Student: A phenylalanine on a helix stands out at this site on the target, a lipid/polyisoprenoid-binding YceI-like domain-containing protein from Lysinibacillus.

The target sequence is: MKKYAIDYSHSTIGFSVRHMMISQIHGTFESYHAELAVSDIVQIQDAKISFSLIVASVSTKNFDRDVHLVSPDFFDADVYPKIHFESTYIEKLENNKFAIHGDLTIKNITKAVVFTTVYIGSSMNPWAQEVHGFQSRSKIDRRDFNLVYNALLETGGVLISDEIDIVVDLEINLL

The starting minibinder, 74 residues long, is: MKNITIKVTVIKDGKEYKEEFKLKGRNPKVQGYVVLNKIKNKYGNVKDVKITIDDGEKVLTLEGDIEELLKKLQ

Co-folded model of the target and the binder:
């Protein structure tokens, strides 16, 4: 299997929550580590994928909200400093589209989740490296991880949905 | 929970900026990380940052490139 590295300058681990149709709040985790191994980058069914996110790196571009997200009311980063994902099973859905099954751990709770993943393509960057692009999406219910504090996101009357959209955009290159 | 005072000095484009944050937490490094994220969002990838994290019992002082400081607080 070949190992791949993330281009952190051009990759994003993002999430969003909705308030009833009124607005959407976006966040990212700015620091993370990944182990990415696969035999064929365009046929990823045999890939071994793990992510470890630094909870304290969360950013919603609102300092008071970010402080609250790491507090005991939500992620409790003092006790649970990392979010972890590990792939279990990857299936091909159609050309360039895959379902990545895996275990997501937030706080002390692990749940099976599925990321719908699209291989976008490849290109050469300005440093003459071949870079491969992927986008992965999932939806989770924050109640499954006991992330139930309803006043977490104060943005002028915004109510927080239970459903969290996760969008991961990756640029990766062969090590 | 500890009362944590964090002081940050940033040099950007030859100008000095100082900010102070008073937070509560159990792990001073976690609070320091959140503050540095705010500083990075405000000032960008600055090369000259000094952060002092005082939890009332111990003081941690770090200085350097903001990316390296974030790694040290992980």

How does the binder meet that ring?

Tutor: The structures are computed, and every statement about binding is a prediction from a modelled interface, not a measurement. The ring is the target's F63, surrounded by F21 and L23 from the binder's second strand and V34, V35 and K38 from its first helix. That helix also lays Y33 against the target's I54, A56 and S57, while the binder's loop residues R26 and N27 meet an acidic patch formed by the target's D76 and D78.

Student: With that design as the template, what does R26Y/N41T do?

Tutor: The modelled interaction gets weaker. The binder's R26 forms salt bridges with the target's D76 and D78, and N41, on the helix, hydrogen-bonds to the target's S59 and K61. Tyrosine lacks the charge and threonine has less reach, so either could be responsible. The mutant cannot be placed reliably, leaving its contacts unknown.

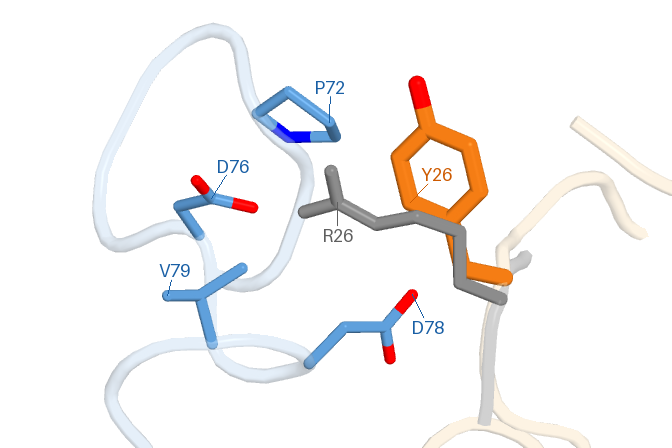
R26Y is shown near the target's D76 and D78, with the old side chain gray, the new one orange and target residues blue. Only one of the repeated predictions is pictured each time, with dashes for its possible hydrogen bonds; a bond that most other predictions lack is treated as absent in the text.

Student: What about L23Y/N37H?

Tutor: This pair also weakens the predicted interaction. In the template, L23 rests against the target's F63 and V67, and N37 hydrogen-bonds to the target backbone at A56 and S57. Bulkier rings may fit poorly there, but with two swaps and no dependable bound structure, that is only a guess.

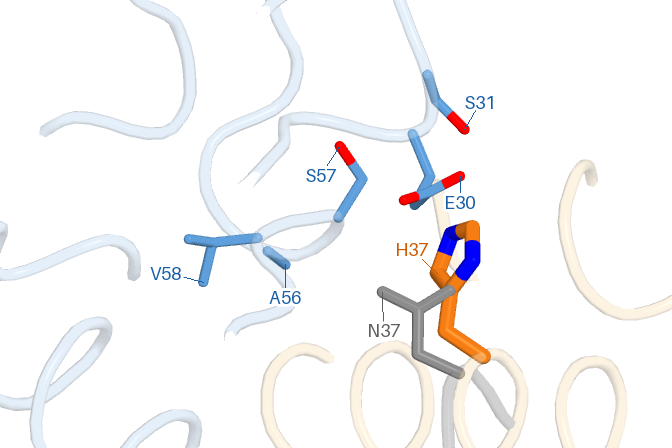
N37H is shown beside the target's A56, S57 and V58.

Student: How does Y33F fare?

Tutor: The modelled interaction gets stronger, and this mutant becomes the template. Removing the hydroxyl costs a hydrogen bond to the target's S31, but the ring still covers I54, A56 and S57. The binder's N37 gains contact with the target's E30 and S57, while its V34 loses the target's V67. The ring seems to be the useful part, and dropping the hydroxyl may let the helix settle differently.

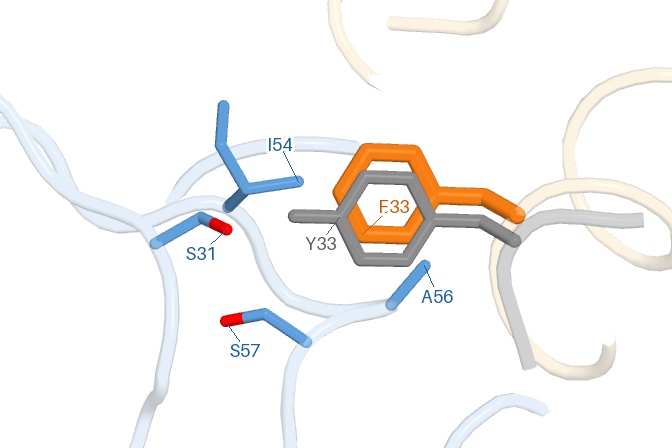
Y33F is shown with the target's S31, I54, A56 and S57.

Student: And K38H, farther along the helix?

Tutor: Predicted binding becomes much stronger, so K38H joins Y33F in the template. Both lysine and histidine lie against the target's F63, but a compact ring plausibly suits that aromatic surface better than a flexible, charged chain. Elsewhere, the binder's Q31 gains a hydrogen bond to the target's D78 as R26 loses its salt bridge there, and the binder's V34 leaves F63. Part of the benefit may therefore be indirect.

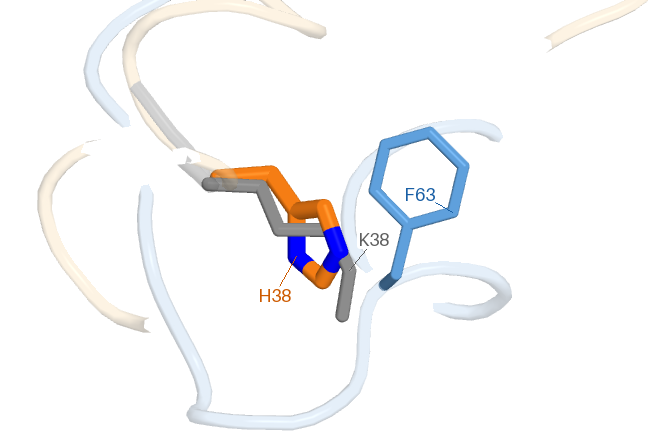
K38H is shown next to the target's F63.

Student: What happens with V30A/F33V?

Tutor: The modelled interaction is far weaker. The binder's V30 sits against the target's A77, whereas alanine only grazes A56 and D78. Valine at binder position 33 keeps the target's A56 but gives up I54 and S57. Hydrogen bonds from the binder's Q31 and N37 disappear too, although V34 picks up contacts. Shrinking both helix residues probably leaves the interface underfilled, but their shares cannot be separated.

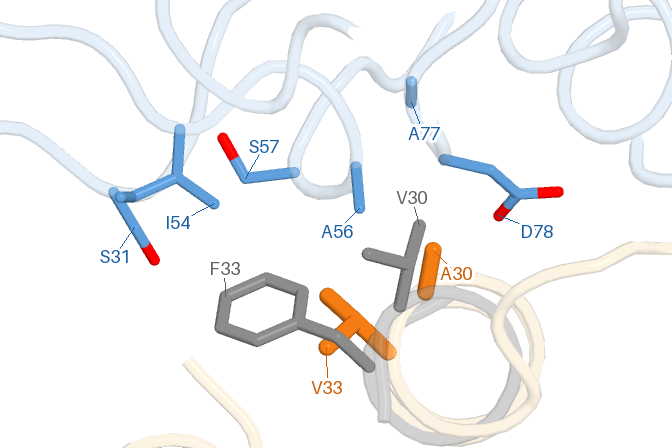
V30A/F33V is shown with the target's I54, A56, S57, A77 and D78.

Student: What does V35F do?

Tutor: It sharply weakens the predicted interaction. Valine at this helix position only brushes the target's F63, and phenylalanine makes fuller contact. However, the target's V67 trades the binder's L23 for F21 and V34, and the binder's N37 stops resting against the target's S57. The added ring may crowd its neighbours out of a better arrangement.

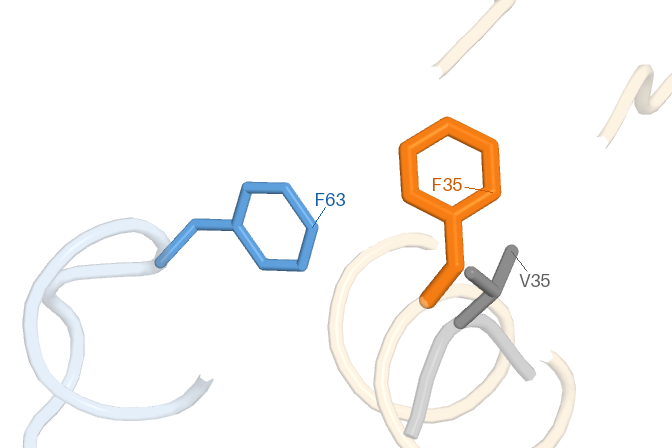
V35F is shown beside the target's F63.

Student: How about N41Q?

Tutor: The modelled interaction is essentially unchanged, and the template keeps N41. Either amide hydrogen-bonds to the target's S59, so the extra length seems tolerated. A new hydrogen bond from the binder's N37 to the target backbone at V58 brings no clear net benefit.

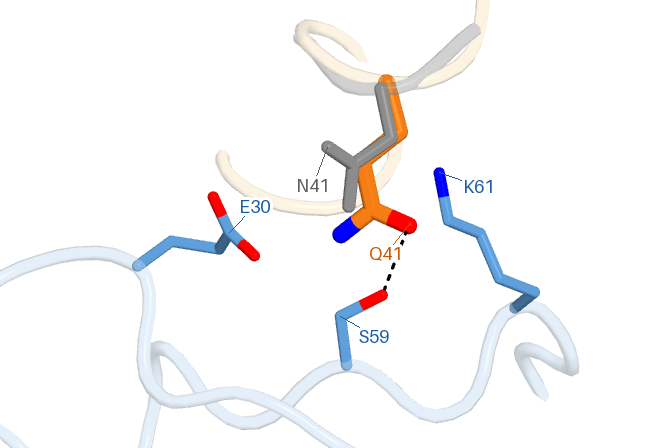
N41Q is shown with the target's E30, S59 and K61.

Student: And F21Y, on the second strand?

Tutor: Predicted binding holds steady, so F21 stays. Both rings lean on the target's F63, and the added hydroxyl finds no hydrogen-bond partner on the target.

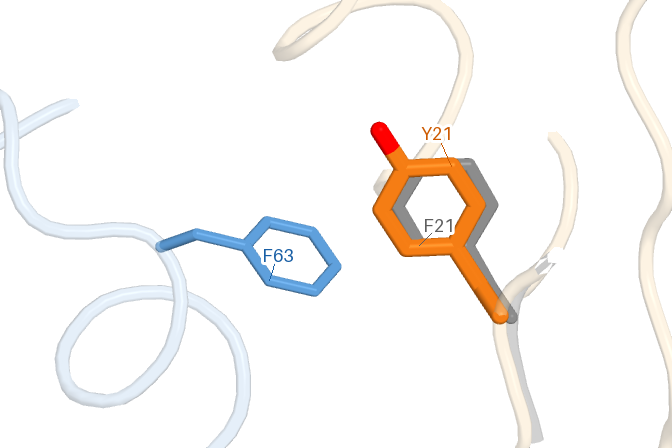
F21Y is shown next to the target's F63.

Student: What comes of N37S?

Tutor: The modelled interaction gets much weaker. The template's asparagine lies against the target's S57 and hydrogen-bonds to its backbone, while serine only skims A56 and S57. Serine is polar too, but it is probably too short to reach a backbone group that cannot swing out to meet it.

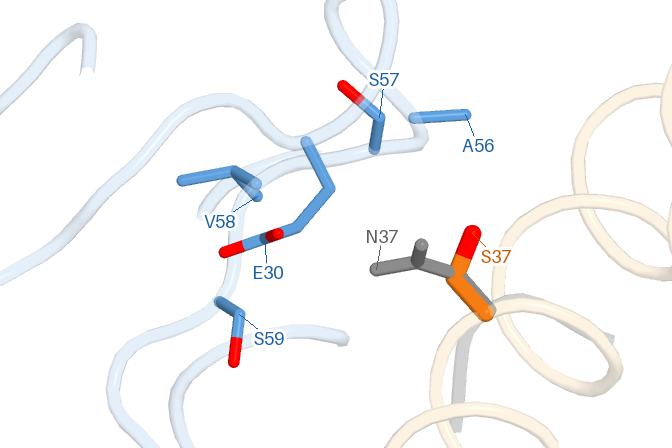
N37S is shown with the target's E30, A56, S57 and V58.

Student: What is the result of F21L/G25H?

Tutor: A far weaker predicted interaction. On the template's second strand, F21 touches the target's F63, and G25 sits just within reach of the target's D78. Histidine might not fit where glycine does, or leucine might serve F63 poorly. No trustworthy bound arrangement emerges to settle the matter.

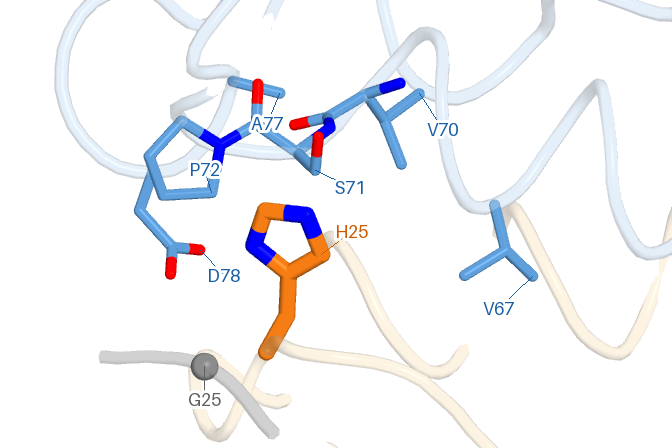
G25H is shown near the target's V70, A77 and D78.

Student: How does F33V/V34W compare with the template?

Tutor: Its modelled interaction is much weaker. The template's F33 covers the target's I54, A56 and S57, and its V34 meets the target's A56 and V70. The mutant's placement is uncertain, but it may open a gap at one position and overfill the next. Both mutants carrying F33V fare badly, which casts suspicion on that swap without isolating it.

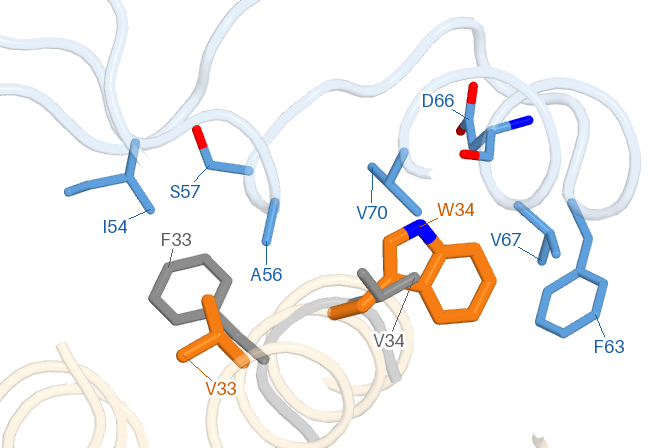
F33V/V34W is shown with the target's I54, A56, F63, V67 and V70.

Student: What about V34L/K40R?

Tutor: The modelled interaction strengthens, and both helix swaps enter the template. Where valine touches the target's A56 and V70, leucine spans F63, D66, V67 and V70, a largely nonpolar surface that plausibly suits its longer reach. The binder's K40 has no consistent partner, but arginine hydrogen-bonds to the target's S31, which the binder's F33 now touches as well. Either swap, or both, could account for the gain.

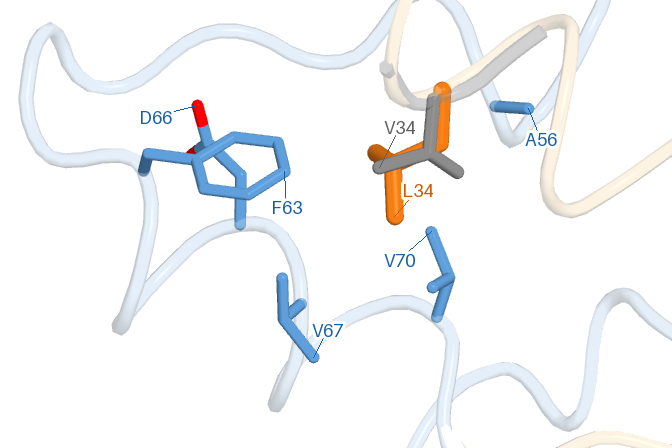
V34L is shown with the target's F63, D66, V67 and V70.

Student: What does F21V do on this template?

Tutor: It makes little difference to predicted binding and is not carried forward. Valine still contacts the target's F63, so a ring appears unnecessary here. That points toward G25H as the trouble in F21L/G25H, although both the template and the replacement differ.

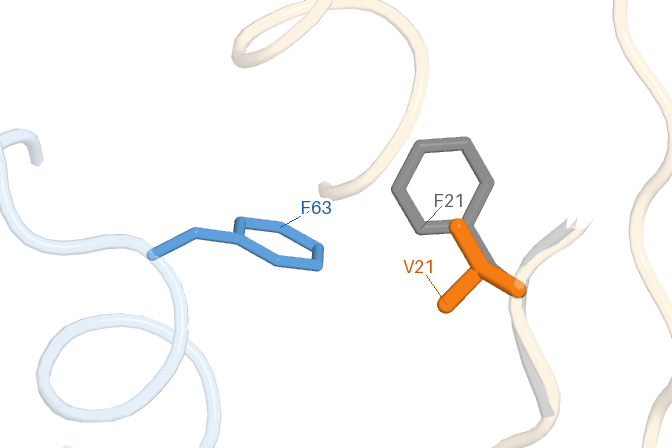
F21V is shown beside the target's F63.

Student: And Q31M?

Tutor: The modelled interaction weakens. Glutamine at this helix position hydrogen-bonds to the target's D78, whereas methionine makes only glancing contact with V70 and D78. The binder's V30 also loses its contact with that aspartate. Since the two side chains are similar in size, the missing hydrogen-bond donor is the likely cause.

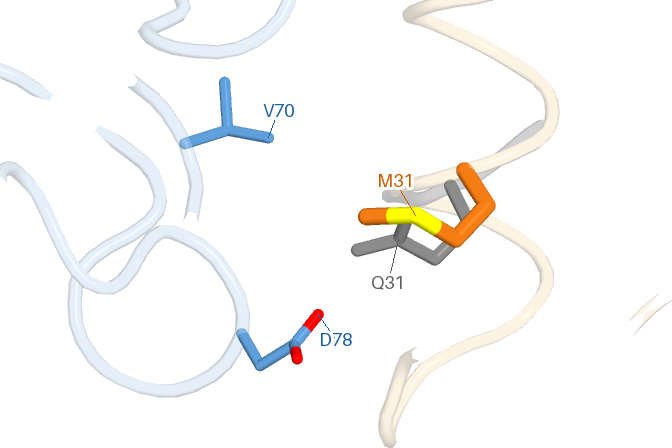
Q31M is shown with the target's V70 and D78.

Student: How does H38Y turn out?

Tutor: The predicted interaction stays about level, and the template retains H38. Tyrosine rests against the target's F63 as histidine does, consistent with a preference for a ring over anything unique to histidine.

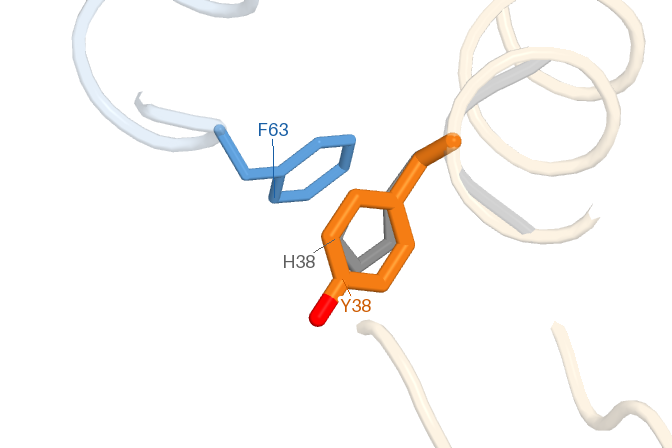
H38Y is shown next to the target's F63.

Student: What happens with V30R?

Tutor: The modelled interaction becomes far weaker. Arginine keeps valine's contacts with the target's A77 and D78, adding a hydrogen bond to the A77 backbone and a salt bridge to D78. Yet the binder's R26 and N27 no longer nestle against that aspartate, and Q31 loses its hydrogen bond to it. Arginine seems to displace existing partners that together are worth more than its new bonds.

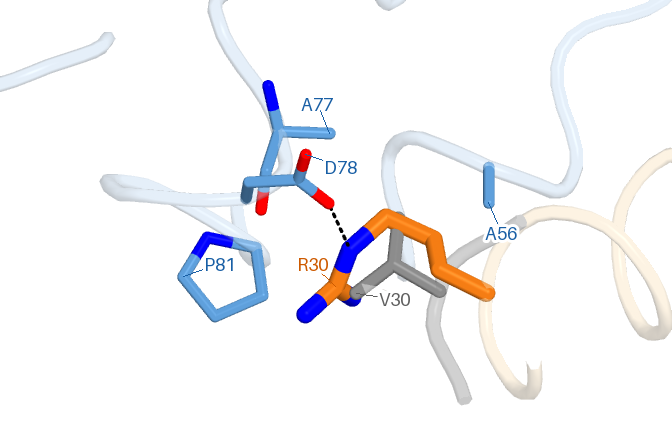
V30R is shown with the target's A56, A77, D78 and P81.

Student: Which design is best overall?

Tutor: The one carrying Y33F/V34L/K38H/K40R. Its interface is confidently predicted, and its modelled interaction is much stronger than the starting design's.

Its sequence is: MKNITIKVTVIKDGKEYKEEFKLKGRNPKVQGFLVLNHIRNKYGNVKDVKITIDDGEKVLTLEGDIEELLKKLQ

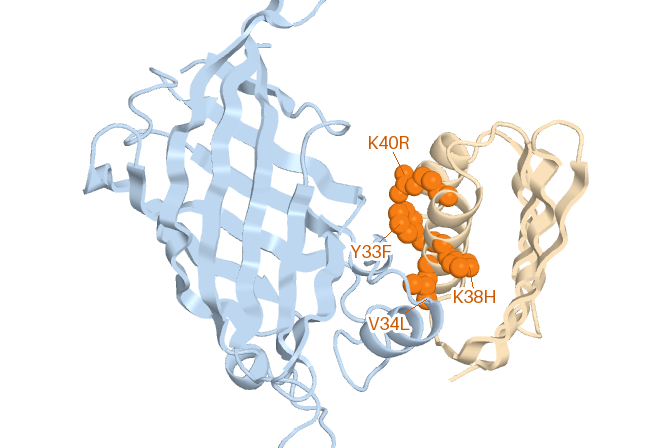
The whole complex is shown with the target pale blue, the binder pale orange and the side chains of Y33F/V34L/K38H/K40R as orange spheres.

Student: So what does this target want from a binder?

Tutor: The predictions favor a helix with a well-fitted nonpolar centre. That means phenylalanine at binder position 33, over the target's I54, A56 and S57, and a ring such as histidine or tyrosine at position 38, against the target's F63. Leucine at 34, across the target's F63, V67 and V70, is favored together with arginine at 40, which reaches the target's S31.

Around that centre, they favor polar side chains with enough reach: asparagine at 37 for the target's S57 backbone, glutamine at 31 for its D78, and either amide at 41 for its S59. Valine at 30 appears to leave room for the other partners of D78. Arginine at 26 pairs with the target's D76, though its contribution is never isolated, and position 21 accepts phenylalanine, tyrosine or valine.

The predictions argue against serine at binder position 37, methionine at 31, phenylalanine at 35 and arginine at 30. Paired swaps also cast doubt on valine at 33, tryptophan at 34 and histidine at 25. Near the target's F63 and D78, which already have several partners, a new contact has to be weighed against those it displaces.